# Mutating a nanobody against a Pelagophyceae cystatin-domain protein

A glutamate projects from a helix of the target, a cystatin domain-containing protein from Pelagophyceae. Acidic and small hydrophobic residues surround it, and a proline-rich stretch lies nearby. The binder is a 116-residue nanobody.

Target sequence: MPVCGGFSDDREMTDEVREIAEALKREMEAALGETFAVFEPLSFSSQVVAGTNYNVKIHVGKDKSILAKVHKPLPHKAQPPNLMTVTWVA

Starting nanobody: EVQLVESGGGQVETGGSLRLSCQASGSTSSILFMAWFRQRPGKEREFVATIGMKYGSTTYGSSVKGRFTISRDNAKSTVYLQMNSLKPEDTAVYYCYAWSAGGVSWGQGTQVTVSS

Backbone model:
Amino acid sequence: MPVCGGFSDDREMTDEVREIAEALKREMEAALGETFAVFEPLSFSSQVVAGTNYNVKIHVGKDKSILAKVHKPLPHKAQPPNLMTVTWVA
Amino acid sequence: EVQLVESGGGQVETGGSLRLSCQASGSTSSILFMAWFRQRPGKEREFVATIGMKYGSTTYGSSVKGRFTISRDNAKSTVYLQMNSLKPEDTAVYYCYAWSAGGVSWGQGTQVTVSS
């Protein structure tokens, strides 16, 4: 039974998650105070909530990566995905 | 600023097909996702389908999966909803939706009526 926040194992990137990550790139940049010339979503894990949370690992160049947690609301809410947190990966 | 205009609604018999179009104008290069929602008589608005504008990822509501197809033409800033095997319960006002960097936009809707 997974106990680390209830997230899945890492999965290969999909076009849906890539699209969500790309859509939130400027918010990630603002949160970290940096602009990313390289922005390559690599993999993600997911958690079922009222909607879906994704932890998305993104390569941003020079062996640096970020981990972004994003929320995709249930579709009937007609609300776009939103950035919850973003941090540097050690 | 994004404006959305739906077209292609109308009356059709059960088992028939219709193709809806939604043309976006204004700041169309900032659009990230486009979608269709519908409101059936006496019901709350429900999700039908969405498409991502960069990679073309699609998601469908369970009641339309396998019968409806969302597609896009980025050169025309247009998305389509091909509706096949229509049923009376598909009767609704269909709304186009766009999420862009500046927020969300809705069309005014187009009526689809499926007669038995």
């Amino acid at each position: 039974m997974p106990v680390c926040g209830g997230f899945s194992d890492d999965r290969e990137m999909t076009d849906e998650v890539r699209e969500i990550a790309e859509a939130l790139k400027r918010e990630m940049e603002a949160a970290l105070g940096e602009t990313f010339a390289v922005f390559e979503p690599l993999s993600f894990s997911s958690q079922v909530v009222a909607g879906t949370n994704y932890n998305v690992k993104i390569h941003v160049g020079k062996d640096k990566s970020i981990l972004a947690k994003v929320h995709k609301p249930l579709p009937h809410k007609a609300q776009p995905p939103n950035l919850m947190t973003v941090t540097w990966v050690a | 600023e994004v404006q959305l205009v739906e077209s292609g609604g109308g009356q059709v018999e059960t088992g028939g097909s219709l193709r809806l179009s939604c043309q976006a104008s204004g700041s169309t290069s900032s659009i990230l996702f486009m979608a269709w929602f519908r409101q059936r008589p006496g019901k709350e608005r429900e999700f039908v389908a969405t498409i991502g504008m960069k990679y073309g990822s699609t998601t469908y509501g369970s009641s339309v999966k396998g019968r409806f197809t969302i597609s896009r033409d980025n050169a025309k800033s247009t998305v389509y909803l091909q509706m096949n095997s229509l049923k009376p319960e598909d009767t609704a006002v269909y709304y186009c939706y766009a999420w862009s960097a500046g927020g969300v936009s809705w069309g005014q809707g187009t009526q689809v009526t499926v007669s038995s």

All structures here are computed, so every effect on binding is a prediction rather than a measurement. Numbering runs sequentially along each chain and follows no antibody scheme.

The glutamate is target E19, and the nanobody's CDR2 loop hydrogen-bonds to it. CDR1 rests against the same helix, while CDR3 and the framework reach the target's stretch from P75 to P81. Each candidate is made from, and compared with, the working design, meaning the best so far.

## Y97D

Problem: What happens when CDR3's tyrosine 97 becomes aspartate?

Solution: The candidate ranks far worse and is set aside. Y97 packs against target A78 and hydrogen-bonds to its backbone, whereas the short, charged D97 keeps no stable contact. Binder W99 also loses target L24, and binder V104 loses target P80, suggesting that the tyrosine supports its neighbors.

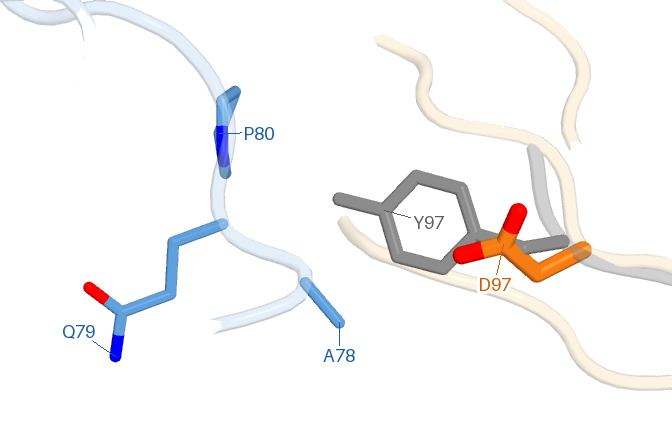
Y97D near target A78, Q79 and P80, with the old side chain gray, the new one orange and target residues blue. These views use one predicted model apiece and draw its polar contacts as dashes; the text counts only contacts that most of the models share.

## S57R and V104N

Problem: How does the nanobody fare with S57R in CDR2 and V104N in CDR3?

Solution: The pair is predicted to be severely damaging, and no reliable complex emerges. S57 fits against target D15 and E16 and hydrogen-bonds to E19, while V104 rests on target P80. Arginine may be too bulky despite its complementary charge, or asparagine too polar for proline. The two effects cannot be separated.

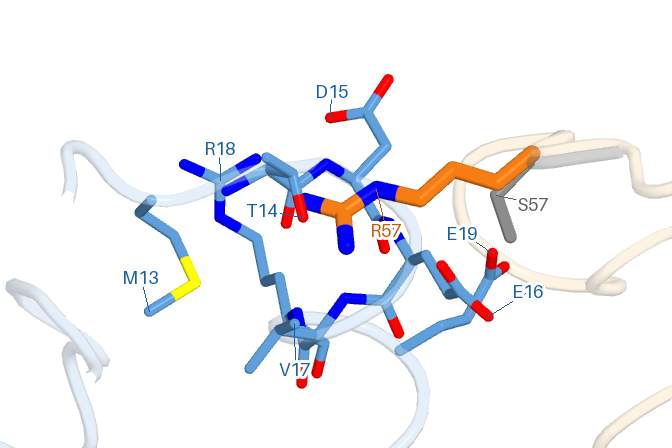
S57R overlaid on the earlier design's pose, near target D15, E16 and E19.

## W99F

Problem: Can phenylalanine stand in for tryptophan 99 in CDR3?

Solution: W99F ranks worse. Tryptophan spans target A23 and L24 on the helix and P80 and P81 in the loop, but F99 reaches only P80. Binder V104 loses P80 as well, although binder K54 gains packing on target E22. A single ring seems too small to bridge helix and loop.

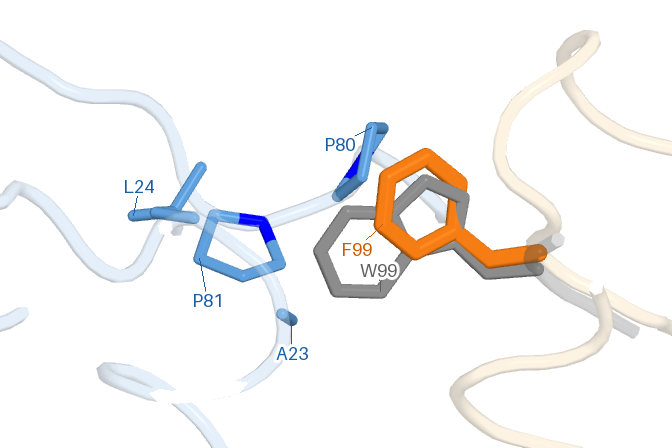
W99F among target A23, L24, P80 and P81.

## G52L

Problem: What does leucine do in place of CDR2's glycine 52?

Solution: This mutation ranks far worse, leaving the binding mode uncertain. G52 only grazes target E19, but it adjoins the residues whose backbone binds that glutamate. Leucine may crowd the spot or disturb the loop's shape.

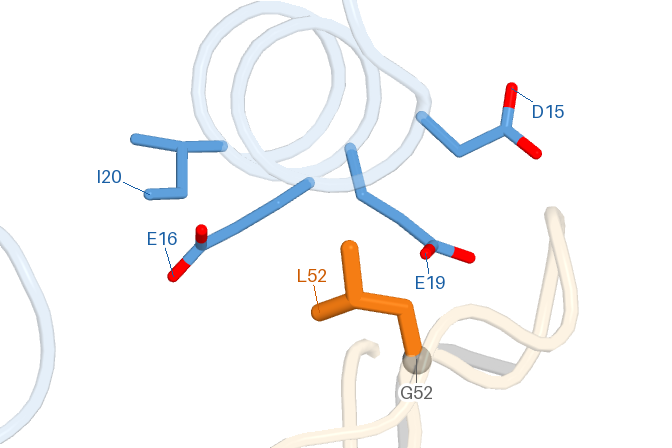
G52L overlaid on the earlier design's pose, near target D15, E16, E19 and I20.

## F33Y and G52P

Problem: What follows from combining F33Y in CDR1 with G52P in CDR2?

Solution: Heavy damage is predicted, with no dependable placement on the target. F33 packs on target E19 and I20, and G52 lightly brushes E19. Tyrosine adds a hydroxyl to a possibly snug site, and proline restricts the backbone. Either could be responsible.

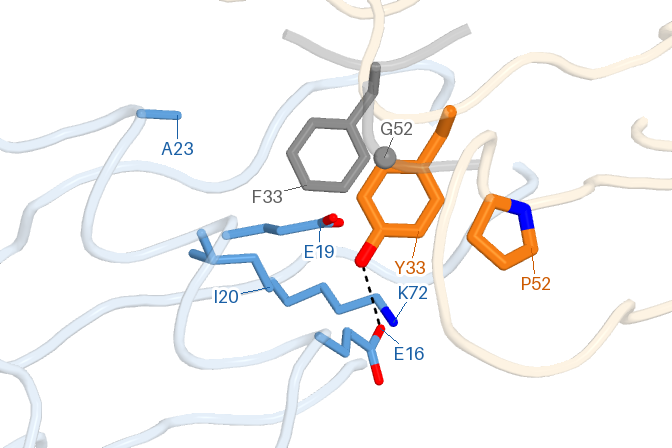
F33Y and G52P with target E16, E19, I20, A23 and K72.

## Y55R

Problem: How does arginine compare with tyrosine at position 55 in CDR2?

Solution: Y55R ranks better and becomes the working design. Y55 packs on target D15, R18 and E19, with a backbone hydrogen bond to E19. R55 gives up D15 but keeps the rest, and adds packing and a salt bridge with target E22. Binder K54 now packs on E22 too. The new charge pair plausibly outweighs the repulsion from nearby target R18.

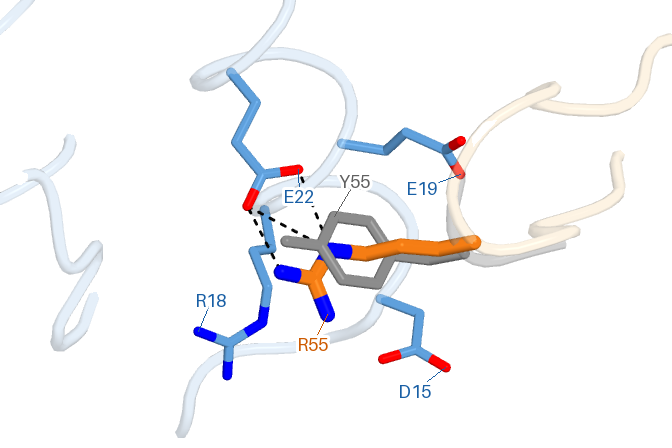
Y55R beside target D15, R18, E19 and E22.

## Y97L

Problem: What is the effect of leucine at CDR3 position 97?

Solution: It ranks far worse, so Y97 stays. Leucine only skims target A78 and lacks tyrosine's hydrogen bond to its backbone. Binder W99 loses target A23 and L24, and binder V104 loses target P80, while framework F37 gains target P75. Hydrophobicity alone apparently cannot replace tyrosine's reach and hydroxyl.

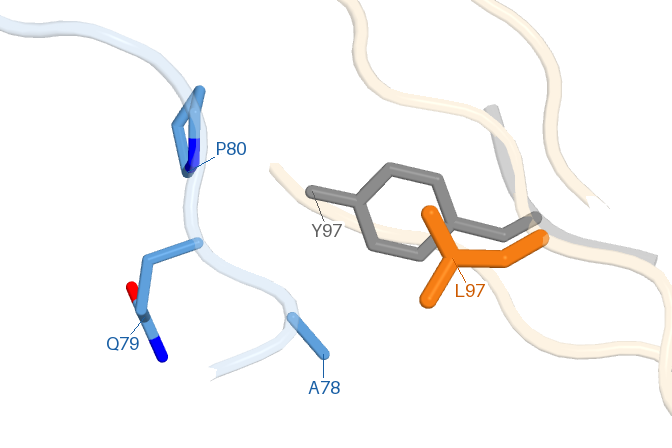
Y97L near target A78, Q79 and P80.

## L32Y and S57R

Problem: How do L32Y in CDR1 and S57R in CDR2 fare together?

Solution: The candidate ranks far worse and has no trustworthy docked structure. In the working design, L32 touches target A23, while S57 packs on target D15 and hydrogen-bonds to E19. S57R now appears in two such candidates, which casts suspicion on it, but neither tests it alone.

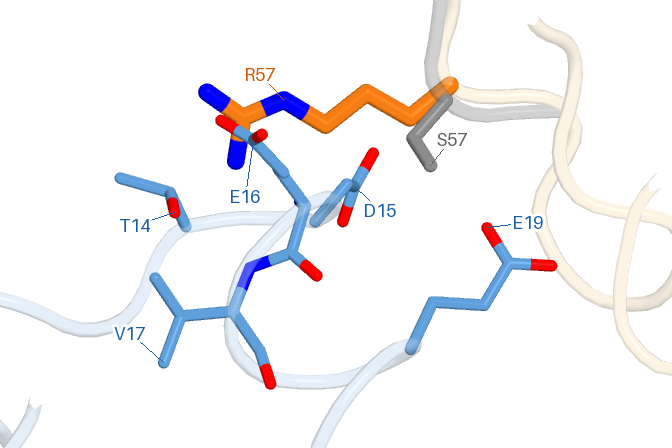
S57R overlaid on the earlier design's pose, near target D15, E16 and E19.

## K54H and V104F

Problem: What do K54H in CDR2 and V104F in CDR3 do as a pair?

Solution: They are predicted to be highly damaging, and the complex is no longer modeled with confidence. K54 packs on and salt-bridges target E22, while its backbone binds E19. Histidine is shorter and usually neutral, so it probably cannot keep that bridge. Phenylalanine might also crowd V104's place on target P80, leaving the cause open.

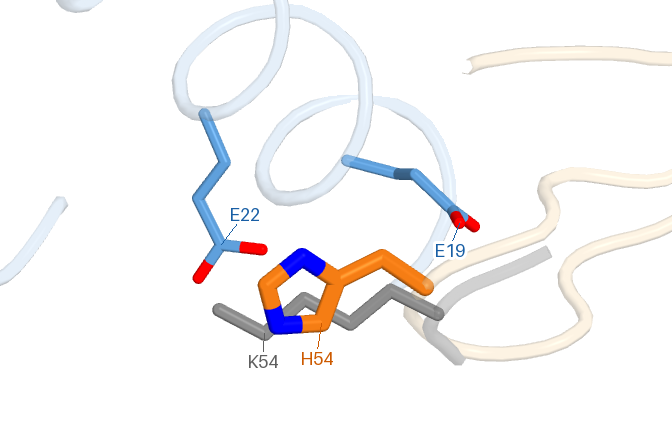
K54H beside target E19 and E22.

## R55Y and W99Y

Problem: What happens with tyrosine at both CDR2 position 55 and CDR3 position 99?

Solution: This combination ranks far worse, and R55 and W99 remain. Y55 packs along the target helix from D15 to E22 and keeps the backbone bond to E19, but an ordinary hydrogen bond replaces the E22 salt bridge. Y99 holds target P80 while losing A23, L24 and P81, and binder V104 loses P80. Both mutations likely contribute, given the earlier single changes at these positions.

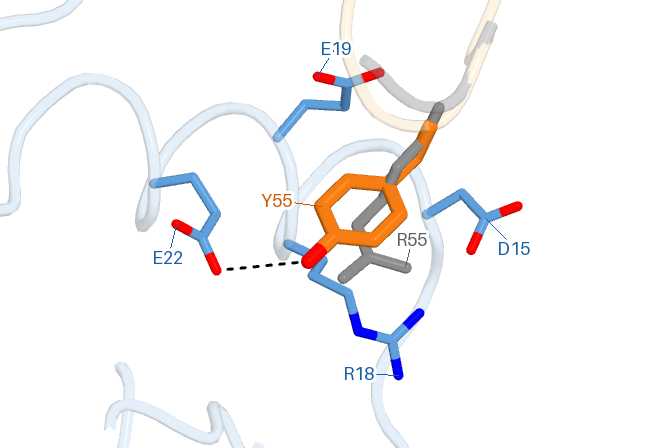
R55Y beside target D15, R18, E19 and E22.

## T28V

Problem: Does exchanging CDR1's threonine 28 for valine matter?

Solution: T28V is predicted to be tolerated, ranking about level with the working design, and is not carried forward. Neither residue makes lasting contact with the target, which probably explains why swapping a hydroxyl for a methyl changes so little.

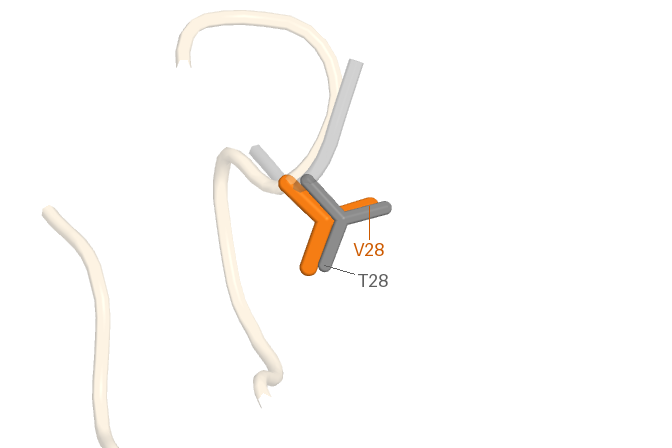
T28V, with no target residue close enough to be drawn.

## Y97T

Problem: Can threonine take the place of tyrosine 97 in CDR3?

Solution: Y97T ranks far worse. Tyrosine's packing and hydrogen bond at target A78 disappear, T97 finds no stable partner, and binder V104 again loses target P80. A hydroxyl seems useful here only on a side chain long enough to deliver it.

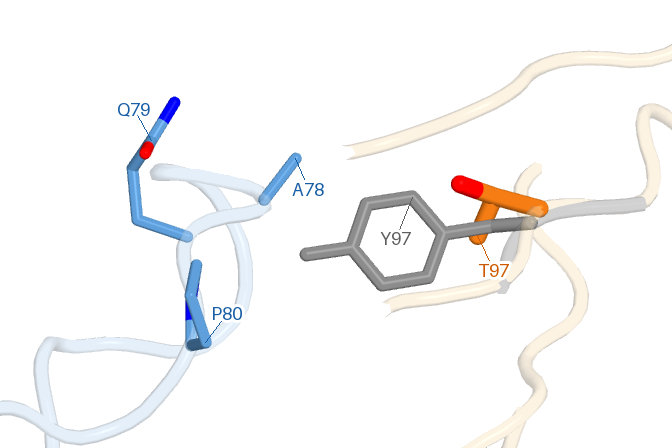
Y97T near target A78, Q79 and P80.

## G56H

Problem: How does the design respond to histidine at CDR2's glycine 56?

Solution: The mutation is predicted to be very damaging, with no convincing bound arrangement. G56 has only marginal contact with target E19 in the working design, so contacts do not explain the result. Glycine may allow a backbone turn that histidine disfavors.

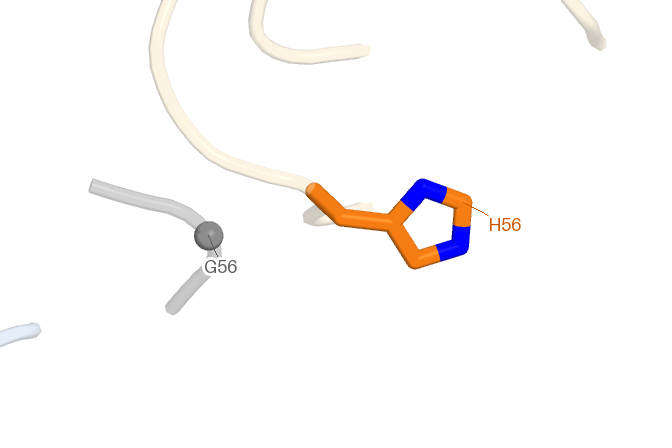
G56H, with no target residue close enough to be drawn.

## F33L

Problem: What changes when CDR1's phenylalanine 33 becomes leucine?

Solution: The candidate ranks far worse, and its position on the target is unresolved. F33 lies against target E19 and I20. Leucine is also hydrophobic but smaller and not flat, so the ring's size and shape probably matter.

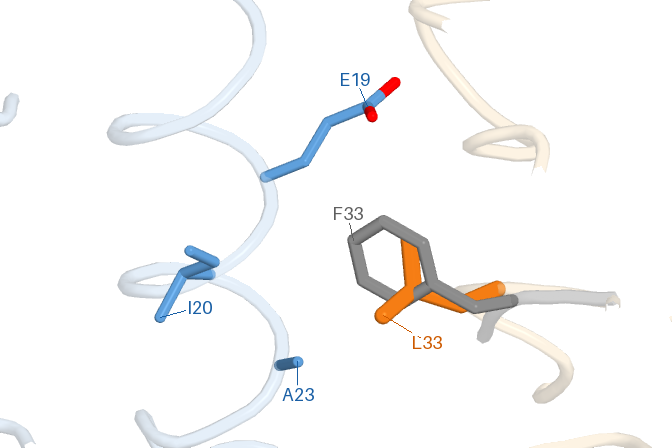
F33L near target E19, I20 and A23.

## R55K and V104G

Problem: What is the result of R55K in CDR2 with V104G in CDR3?

Solution: Together they rank far worse and yield no reliable complex. R55 lies along target R18, E19 and E22, salt-bridging the last, and V104 covers target P80. Lysine keeps the charge but changes its geometry, while glycine removes the packing side chain entirely. This pair does not show whether lysine alone would serve.

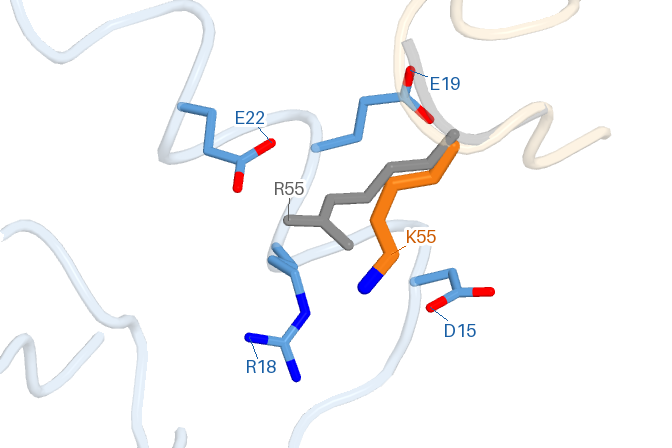
R55K overlaid on the earlier design's pose, near target D15, R18, E19 and E22.

## F33E

Problem: How does glutamate fare at CDR1 position 33?

Solution: Severe damage is predicted, and no clear binding mode remains. The mutation replaces the ring that packs on target E19 and I20 with a negative charge. Repulsion from E19 may compound the loss of the ring, though uncharged leucine also ranks far worse here.

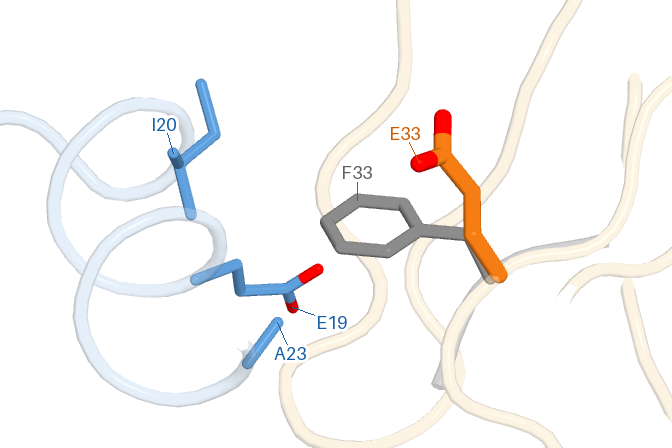
F33E near target E19, I20 and A23.

## W99V

Problem: What does valine do in place of CDR3's tryptophan 99?

Solution: W99V ranks far worse, without a credible docked structure. Valine is presumably much too short to cover target A23, L24, P80 and P81 as tryptophan does. This fits the contacts lost with phenylalanine and tyrosine.

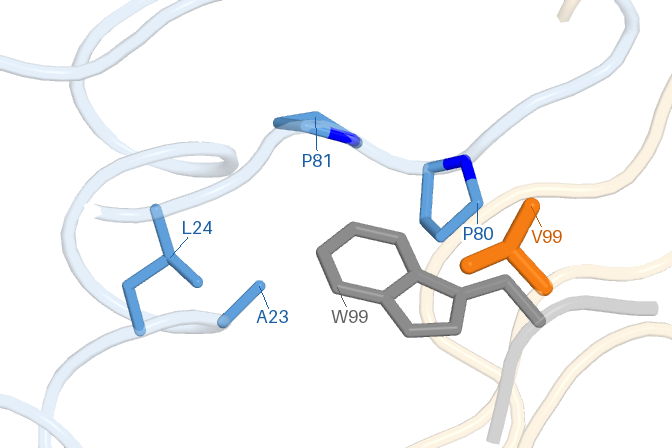
W99V among target A23, L24, P80 and P81.

## L32F and G102I

Problem: What comes of pairing L32F in CDR1 with G102I in CDR3?

Solution: The pair is predicted to be advantageous, and both mutations enter the working design. F32 packs on target A23 as leucine did, position 102 has no stable target contact before or after, and binder M53 loses its backbone hydrogen bond to target E19. These contacts do not explain the gain. The ring might cover A23 better, or isoleucine might steady CDR3, but neither mutation is tested alone.

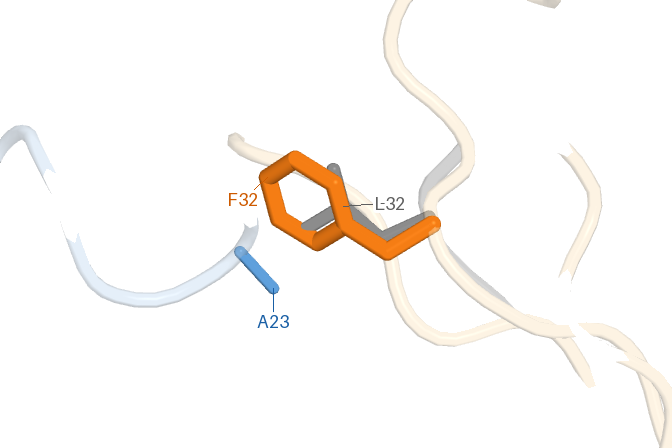
L32F beside target A23.

## The resulting design

The best design carries L32F, Y55R and G102I. It ranks far better than the starting nanobody, and its interface is predicted with confidence.

Final nanobody: EVQLVESGGGQVETGGSLRLSCQASGSTSSIFFMAWFRQRPGKEREFVATIGMKRGSTTYGSSVKGRFTISRDNAKSTVYLQMNSLKPEDTAVYYCYAWSAIGVSWGQGTQVTVSS

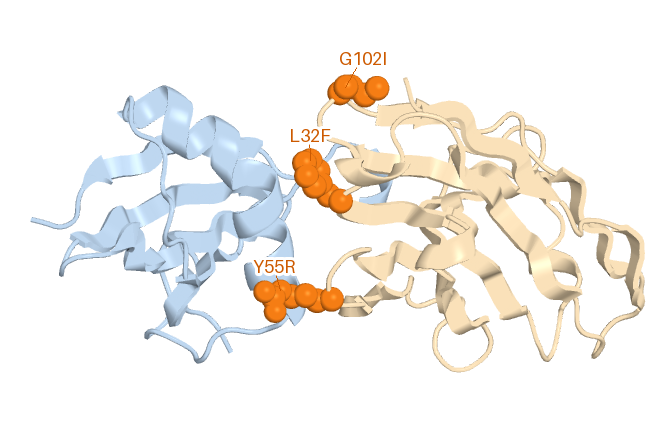
The whole final complex, with the target pale blue, the binder pale orange and side chains that differ from the start as orange spheres.

## What this target wants from a binder

Along the helix, the predictions favor a CDR2 that hydrogen-bonds to target E19 through the backbone at K54, R55 and S57, and through the serine side chain. They also favor long, positive side chains at binder 54 and 55 facing target E22, with arginine preferred over tyrosine at 55. In CDR1, they favor phenylalanine at 33 against target E19 and I20. Binder F32 on target A23 and the noncontacting I102 are supported only as a pair.

At the proline-rich stretch, the predictions favor binder Y97, which reaches the backbone of target A78, and binder W99, which bridges target A23 and L24 to P80 and P81. Binder V104 adds nonpolar packing on P80, though it is never mutated alone. Framework F37 and W106 on target A78, and F47 on target P75, complete the surface but are untested.

The predictions argue against shrinking the aromatic residues at binder 33, 97 and 99, putting acidic residues at 33 or 97, and replacing glycine 52 or 56 with a bulky residue. They also suggest caution with arginine at 57, even though the target surface it faces is acidic.